The target was the UPF0102 protein FRAAL5785 from Actinomycetes.

Target sequence: MAMRAKDALGRFGEEVASRHLAAGGAAILDRNWRCREGELDLVLRDGADLVFCEVKTRSGTRFGSAAEAVVGRKAARIRRLAARWLAEHPHAPSSVRFDVVLVSRPPVGPVRVEHLRGAF

Starting nanobody, numbered sequentially along the chain: QVKLQESGGGLVQPGGSLRLSCASSVPISRLVQMGWYRQAPGKQRELVAGIDDGGITFYADSVKGRFTISRDDAKNTVFLQMNSLTTEDTAVYYCNALLREGGYSYLYWGQGTQVTVSS

The two are predicted to dock like this:
């Protein structure tokens, strides 16, 4: 069965984000970590920080302010999932960070990546 | 810097109850999430319960219906009420908290309190 275009775009964005973060020196610890309550897009180590990173991908050329933010219930849900990840991974981080990576795949021109550190 | 102090642990018989407290050196209204974890000898640490700044609670499946997390902002304290205890609940219980400051979240852990359920 053919993959839906929406799923393919999301997978493209996660791959782009992973490569971008790794090129910047982050160690990718998990991709698409799942538990009964949901999914975390990327978990990585960036220096001394343990980072939970949400990846947002669009096929247009612009992200609006709402698309750039992880707010309200989404942020709280990711923090709850992070609590479950921490239980399964006995790390002793000195700090934890919640980031957003915005991947824009325009119809013409290069793919753009914007990394919003500590977005939520 | 947030300091977290757990208390209320001890020895209890199966079927009994305990109430754990986690006192914070800062107003808990500034903490985006607090939680309880436990670790038994030779086992991995596991999540027990959590509560966020909106009052939403979450629990491990193994404790649902038996344990209740709550907060008292006036006392800067989060509580874990543990009922119907079994020997499988024996562990060191740790409190943690997330403080959001300056675009970063900082995770703080308490020192732990021992809970022993023994017949």
């Amino acid at each position: 069965m053919a993959m839906r275009a929406k799923d393919a775009l999301g997978r493209f964005g996660e791959e782009v984000a992973s490569r971008h973060l790794a090129a910047g020196g982050a160690a990718i610890l998990d991709r698409n970590w799942r538990c009964r309550e949901g999914e975390l897009d990327l978990v990585l180590r960036d220096g001394a920080d343990l980072v939970f990173c949400e990846v947002k991908t669009r096929s247009g050329t612009r992200f609006g302010s709402a698309a750039e933010a992880v707010v309200g219930r989404k942020a709280a849900r990711i923090r709850r999932l992070a609590a479950r990840w921490l239980a399964e991974h006995p790390h002793a981080p000195s700090s934890v960070r919640f980031d957003v990576v915005l991947v824009s795949r325009p119809p013409v021109g290069p793919v753009r990546v914007e990394h919003l550190r500590g977005a939520f | 810097q947030v300091k977290l102090q757990e208390s209320g642990g001890g020895l209890v018989q199966p079927g009994g109850s305990l109430r754990l407290s986690c006192a914070s050196s800062v107003p808990i209204s500034r903490l985006v999430q607090m939680g309880w974890y436990r670790q038994a000898p030779g086992k991995q640490r596991e999540l027990v319960a959590g509560i966020d700044d909106g009052g939403i609670t979450f629990y491990a499946d193994s404790v649902k219906g038996r344990f209740t997390i709550s907060r008292d902002d006036a006392k800067n304290t989060v509580f874990l009420q543990m009922n119907s205890l079994t020997t499988e609940d024996t562990a060191v219980y740790y409190c943690n908290a997330l403080l959001r400051e300056g675009g970063y979240s900082y995770l703080y852990w308490g020192q732990g309190t021992q809970v022993t359920v023994s017949s």

Every structure and every effect on binding described here came from computation, and none was measured in an experiment.

The first variant combined F58W, R100L and S105W. In the binder's CDR2, F58 lay against the target's R80 and A83. In CDR3, R100 hydrogen-bonded to the target backbone at G118 and F120, close to the like charge of R79, while S105 paired its backbone with V96 and touched F98. With these substitutions, the model suggested that the binder might well bind less avidly. It could not be placed reliably on the target, leaving no new contacts to read. Losing the R100 hydrogen bonds or adding bulk could each have contributed.

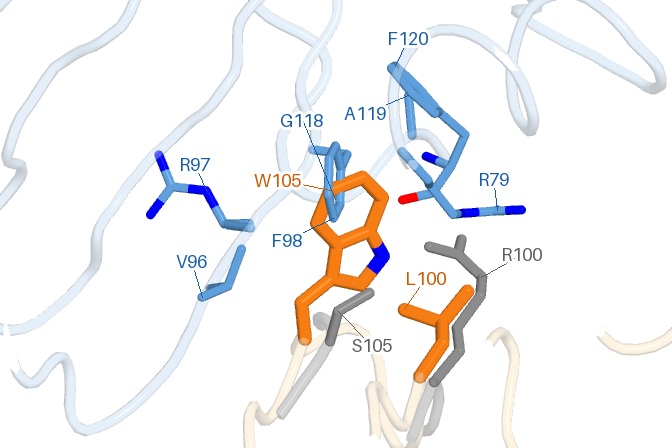
S105W and R100L, overlaid on the earlier pose near target R79, V96, F98 and F120, with old side chains gray, new ones orange and target residues blue. Only one of the repeated predictions is pictured each time, with dashes for its possible hydrogen bonds; some don't hold up in repeat predictions, and the text doesn't count them.

The next variant carried L98G alone. The binder's L98, in CDR3, rested against the target's F98. Once glycine was in the sequence, predicted affinity was lower, and the binding pose was uncertain. Glycine removes the side chain and loosens the backbone, so the loop probably lost both a hydrophobic contact and some of its shape.

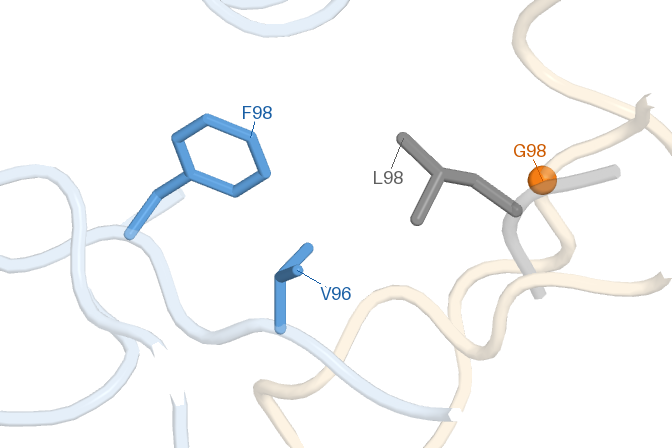
L98G beside target V96 and F98.

F58M, R100Y and S105H returned to the binder positions that touched target R80 and A83, the G118 and F120 backbone, and V96 and F98, respectively. For this variant, the computed association was disfavored relative to the working design, still the starting sequence. No dependable pose emerged, and the three effects could not be separated.

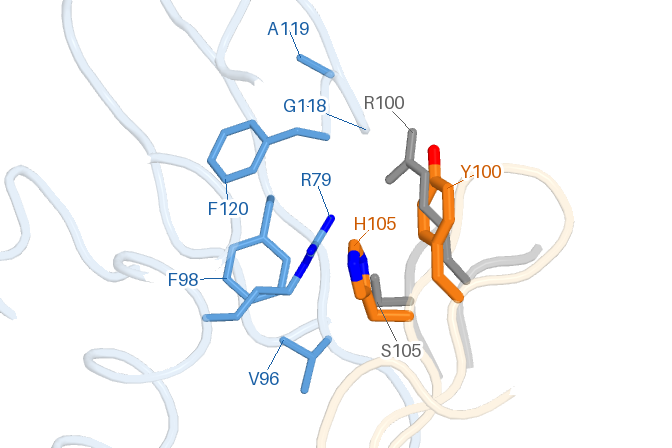
S105H and R100Y near target R79, V96, F98, G118 and F120.

D52N, F58L and L98I came next. The binder's D52, in CDR2, formed a salt bridge with target R80, F58 leaned on that same arginine, and L98 met target F98. This binder was predicted to hold the target less avidly, and its placement was unresolved. The substitutions look conservative, but asparagine lacks aspartate's charge, so the lost salt bridge was one plausible cause.

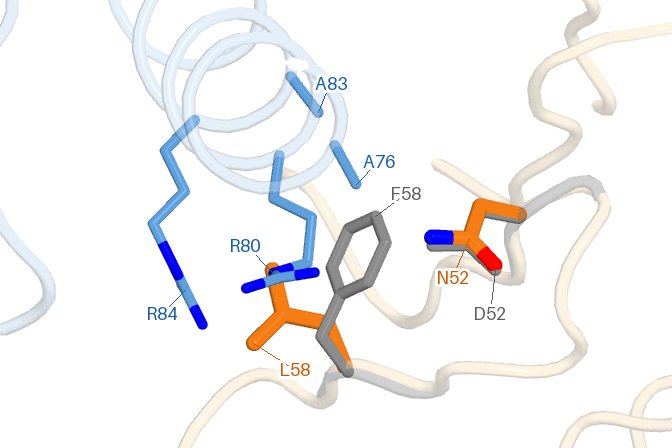
F58L and D52N, overlaid on the earlier pose near target A76, R80, A83 and R84.

Another variant joined I56T, F58S and S105L. The binder's I56 only grazed target R80, F58 covered R80 and A83, and S105 sat along V96 and F98. With all three in place, affinity was expected to fall, and no trustworthy complex was obtained. Smaller, polar residues at 56 and 58 may have left too little surface against R80.

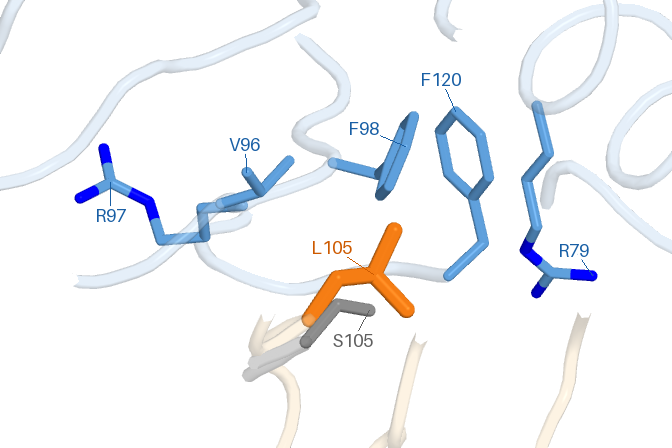
S105L, overlaid on the earlier pose near target R79, V96, F98 and F120.

D52S changed only the aspartate that paired with target R80. The modelled association was less favorable than the working design's, again without a settled pose. Serine is shorter and neutral, which suggested that the negative charge facing R80 mattered.

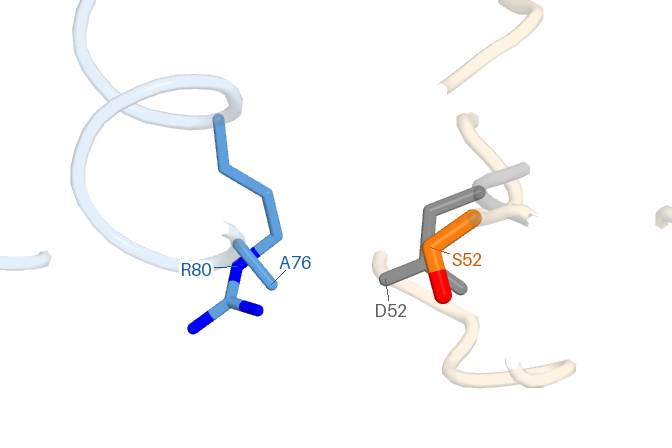
D52S beside target A76 and R80.

F58R and R100Q replaced the binder's ring against target R80 and A83 and its arginine at the G118 and F120 backbone. The prediction was that this binder would bind less avidly, and where it would sit was unclear. An arginine at 58 would bring positive charge toward target R80 and R84, a possible source of repulsion, though R100Q could also have been responsible.

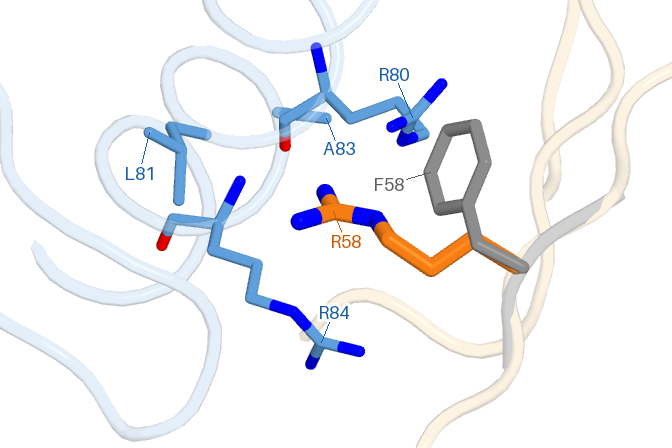
F58R, overlaid on the earlier pose near target R80, A83 and R84.

Y104R altered a CDR3 tyrosine that lay against target R97. Once arginine was in the sequence, predicted affinity was far higher, and this variant became the working design. R104 reached the target's D49 and formed a salt bridge with it. The target offered mostly arginines along this face, and a long, positive side chain apparently took advantage of an acidic residue that tyrosine had left unused.

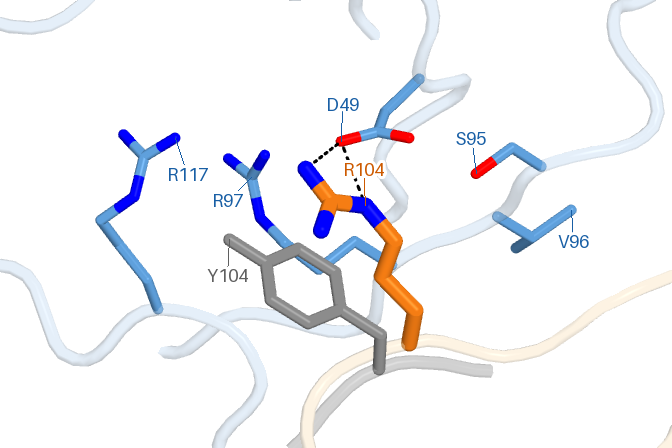
Y104R among target D49, S95, V96, R97 and R117.

Q33L and L107F were made on that background. In CDR1, Q33 touched target R79 and hydrogen-bonded to its backbone. In CDR3, L107 contacted target L86, S94 and V96 and paired its backbone with S94. The computed association was on par with the working design, which was kept. L33 lost the hydrogen bond and only brushed the helix carrying R79, while the binder's I56 settled against R80. F107 preserved the backbone pairing and the L86 and V96 contacts, so either hydrophobic residue seemed to serve there.

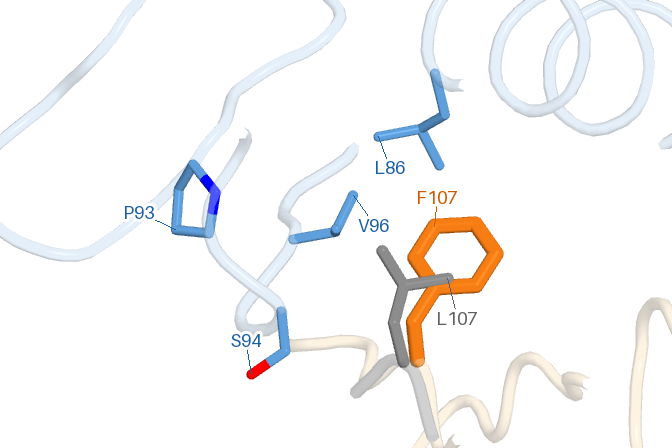
L107F near target L86, P93, S94 and V96.

D52W, S105Y and L107R followed. In the working design's model, D52 only skimmed target A76 and R80, S105 ran alongside V96, and L107 lay on L86, S94 and V96. With these substitutions, the binder was expected to bind far less avidly, and it had no reliable pose. Likely liabilities were a bulky ring in place of the acid and a charge driven into the hydrophobic patch at L86 and V96, though neither was isolated.

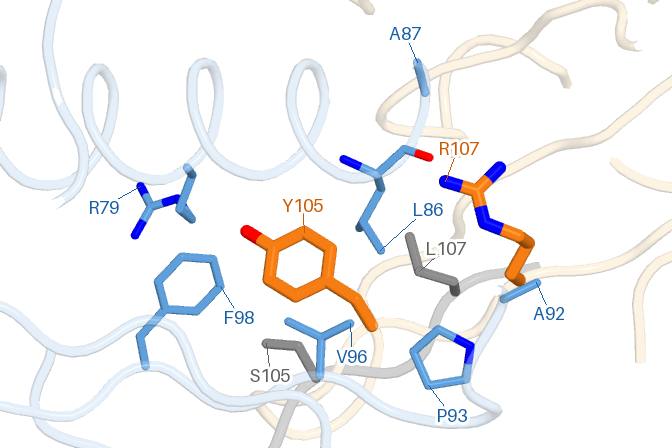
S105Y and L107R near target R79, L86, P93, V96 and F98.

The next variant combined Q33L, F58Y and S105Y. The original residues touched target R79, R80 and A83, and V96, respectively. Once these were in the sequence, computed affinity was higher, and all three were carried forward. Y105 kept the backbone pairing with V96, spread over R79, F98 and F120, and hydrogen-bonded to R79. L33 and Y58 both lay against R80. In the framework, W109 gained contact with target A87, while Y37 and R45 lost hydrogen bonds to the target backbone. The broad reach of Y105 was an attractive explanation, but the gain belonged to the set. It also showed that tyrosine at 105 could be accommodated, despite its presence in the preceding variant.

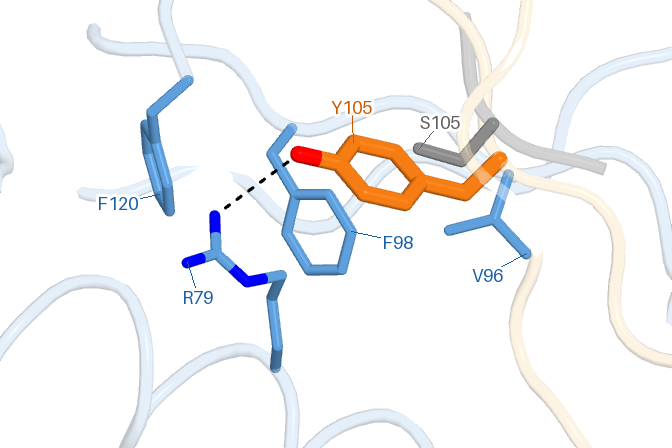
S105Y among target R79, V96, F98 and F120.

L98W and R104K were then introduced together. By now the binder's L98 made only glancing contact with target R79, and R104 bridged to D49 while lying near the like charge of R97. The predicted association was favored over the working design, and this variant took its place. W98 contacted A82, A83 and L86 on the target's helix and V96 and F98 on its strand. K104 kept the D49 salt bridge without the close approach to R97's charge. Filling the hydrophobic groove between helix and strand probably helped, and reduced repulsion may have too, but their shares were unknown.

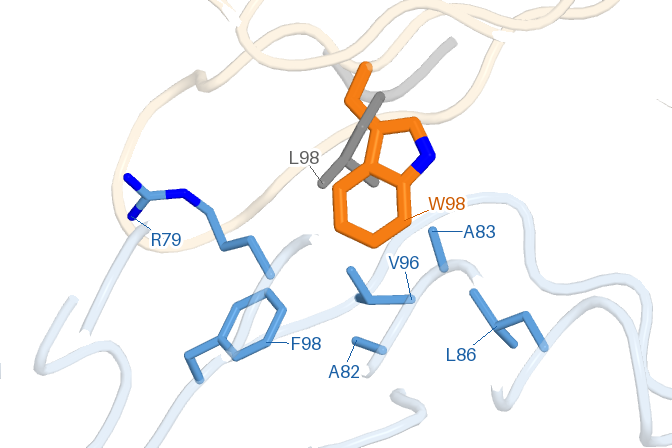
L98W among target A82, A83, L86, V96 and F98.

D52G removed the side chain that, in this working design, formed a salt bridge with target R80. With glycine there, the model suggested less avid binding, and the substitution was dropped. G52 made no consistent target contact, and the binder's V32 lost touch with R79. The neighboring D53 picked up a salt bridge with R79, but apparently could not compensate. As with D52S, the result pointed to the value of an acid facing R80.

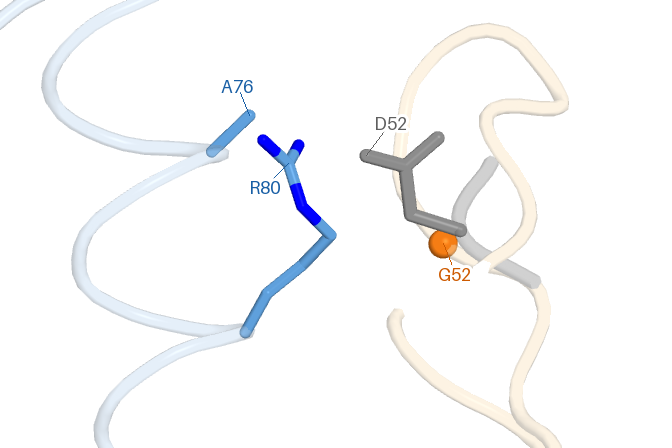
D52G beside target A76 and R80.

Y105F and Y106K changed adjacent CDR3 tyrosines. Y105 hydrogen-bonded to target R79 and lay against R79, F98 and F120, while Y106 rested on S95. With both in the sequence, predicted affinity was essentially unchanged, so the working design stayed. F105 retained the ring contacts and the backbone pairing with V96, and K106 only brushed S94 and S95. The hydroxyl's bond to R79 therefore seemed dispensable.

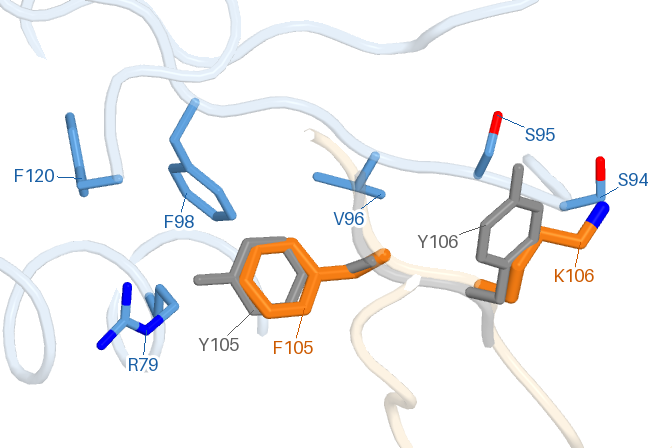
Y105F and Y106K near target R79, S94, S95, V96, F98 and F120.

Y106Q replaced only the tyrosine on target S95. The modelled association matched that of the working design, which was retained. Q106 made little contact with S94 or S95, suggesting that the ring at 106 had contributed little.

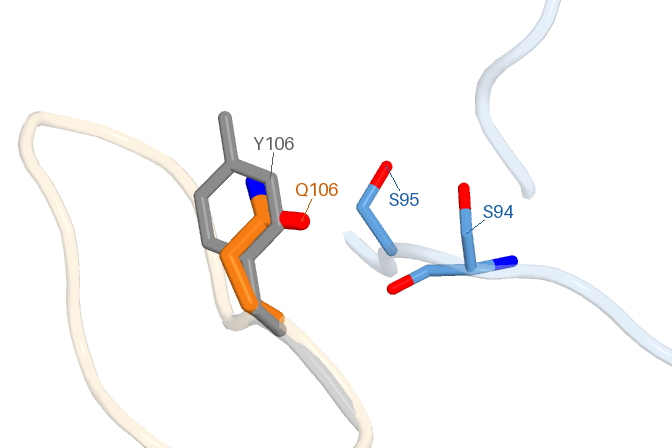
Y106Q beside target S94 and S95.

G103K, Y105L and L107F all fell in CDR3. G103 scarcely reached target R97 and G118, Y105 spanned R79, F98 and F120, and L107 touched V96 and paired its backbone with S94. The binder carrying them was predicted to bind much as before, and they were not adopted. K103 touched G118, L105 kept F98 but gave up R79 and F120, and F107 spread over L86 and P93 through V96. Both backbone pairings survived. Gains at 103 and 107 may have offset the smaller residue at 105.

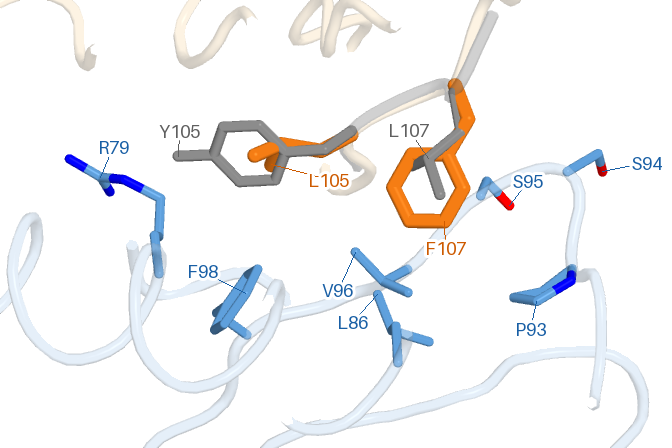
Y105L and L107F near target R79, L86, P93, S94, V96 and F98.

Y58L, Y105I and Y106D replaced the binder's tyrosines on target R80, on R79, F98 and F120, and on S95, respectively. Once they were in the sequence, computed affinity stayed about level, and the working design stood. L58 lay against R80 and R84, I105 touched V96 and F98 while keeping its backbone pairing, and D106 hardly met the target. Aromatic rings thus appeared optional at all three positions. Leucines at 58 and 105 had each appeared in early variants predicted to bind less well, so those outcomes may have reflected the accompanying substitutions or the weaker background.

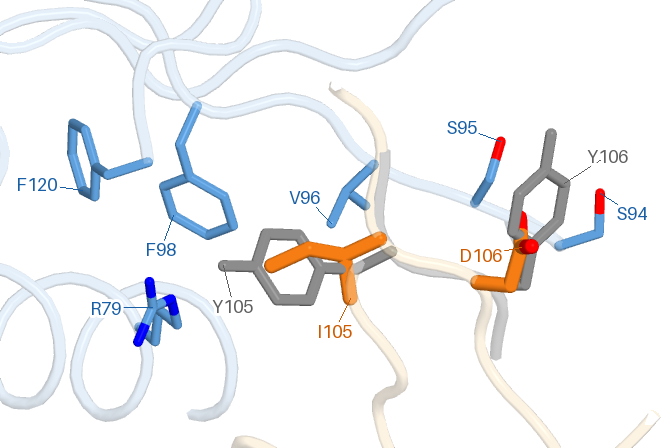
Y105I and Y106D near target R79, S94, S95, V96, F98 and F120.

Y59F changed a CDR2 residue whose backbone hydrogen-bonded to target R84. The predicted association was on par with the working design, which remained in place. F59 made the same bond, as expected for an interaction that does not use the side chain.

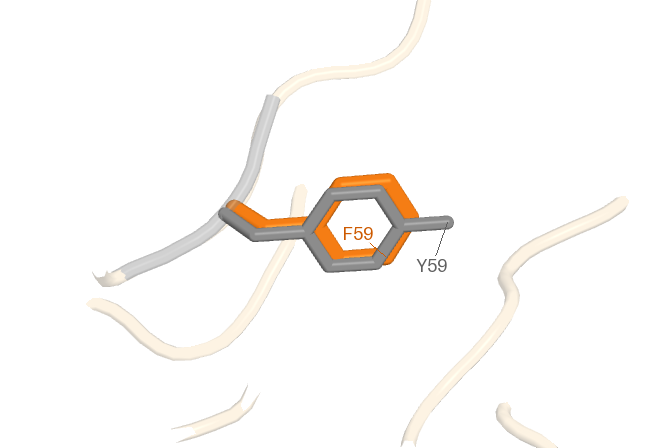
Y59F, with no target residue close enough to be drawn.

D52G and L107N were tried together. D52 held the salt bridge to target R80, and L107 lay against V96 with its backbone bonded to S94. With this pair, the binder was expected to bind far less avidly. G52 again had no steady contact, and the binder's V32 and I56 lost their contacts with R79 and R80. N107 kept the backbone bond and touched L86, but no longer rested on V96. Because D52G alone had cost less on the same background, the polar amide in this hydrophobic patch probably added to the penalty.

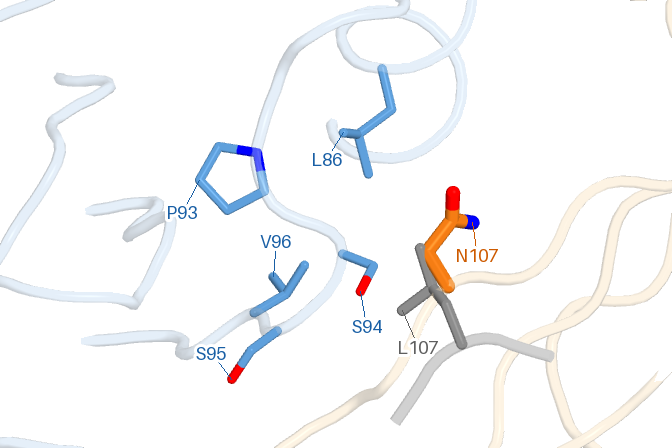
L107N near target L86, P93, S94, S95 and V96.

The best design overall was the working design reached with L98W and R104K. It differed from the start by Q33L, F58Y, L98W, Y104K and S105Y, had a confidently modelled interface, and was predicted to bind far better.

Final sequence: QVKLQESGGGLVQPGGSLRLSCASSVPISRLVLMGWYRQAPGKQRELVAGIDDGGITYYADSVKGRFTISRDDAKNTVFLQMNSLTTEDTAVYYCNAWLREGGKYYLYWGQGTQVTVSS

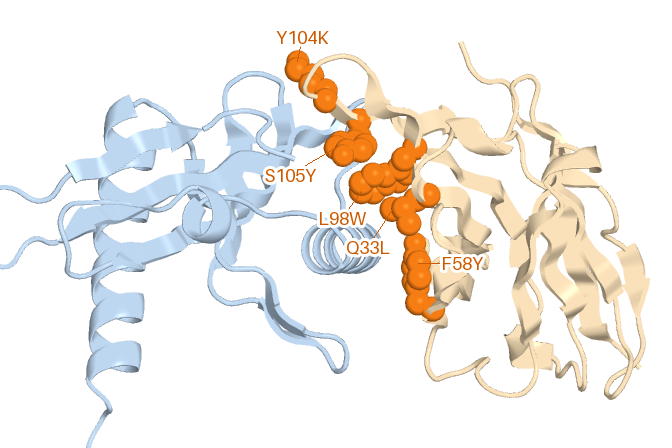
The whole final complex, with the target pale blue, the binder pale orange and the side chains that differ from the start as orange spheres.

The predictions favored a binder that matched charges on either side of a hydrophobic center. They called for lysine or arginine at 104 to pair with target D49, the clearest gain from a single substitution, and aspartate at 52 to face R80. Between these, the best design placed tryptophan at 98 in the groove formed by target A82, A83, L86, V96 and F98. Positions 105 and 107 paired their backbones with target V96 and S94 and suited hydrophobic side chains: tyrosine, phenylalanine, leucine or isoleucine at 105, and leucine or phenylalanine at 107. An aromatic residue or leucine at 58 covered R80. The binder's D61 salt bridge to R36 and R100 contact with F120 persisted, though neither was tested alone. Position 106 tolerated varied side chains, and 59 did not need its hydroxyl. The predictions argued against removing the acid at 52 or putting glycine at 98 and, less directly, against polar or charged residues at 107 and a small polar or positive residue at 58.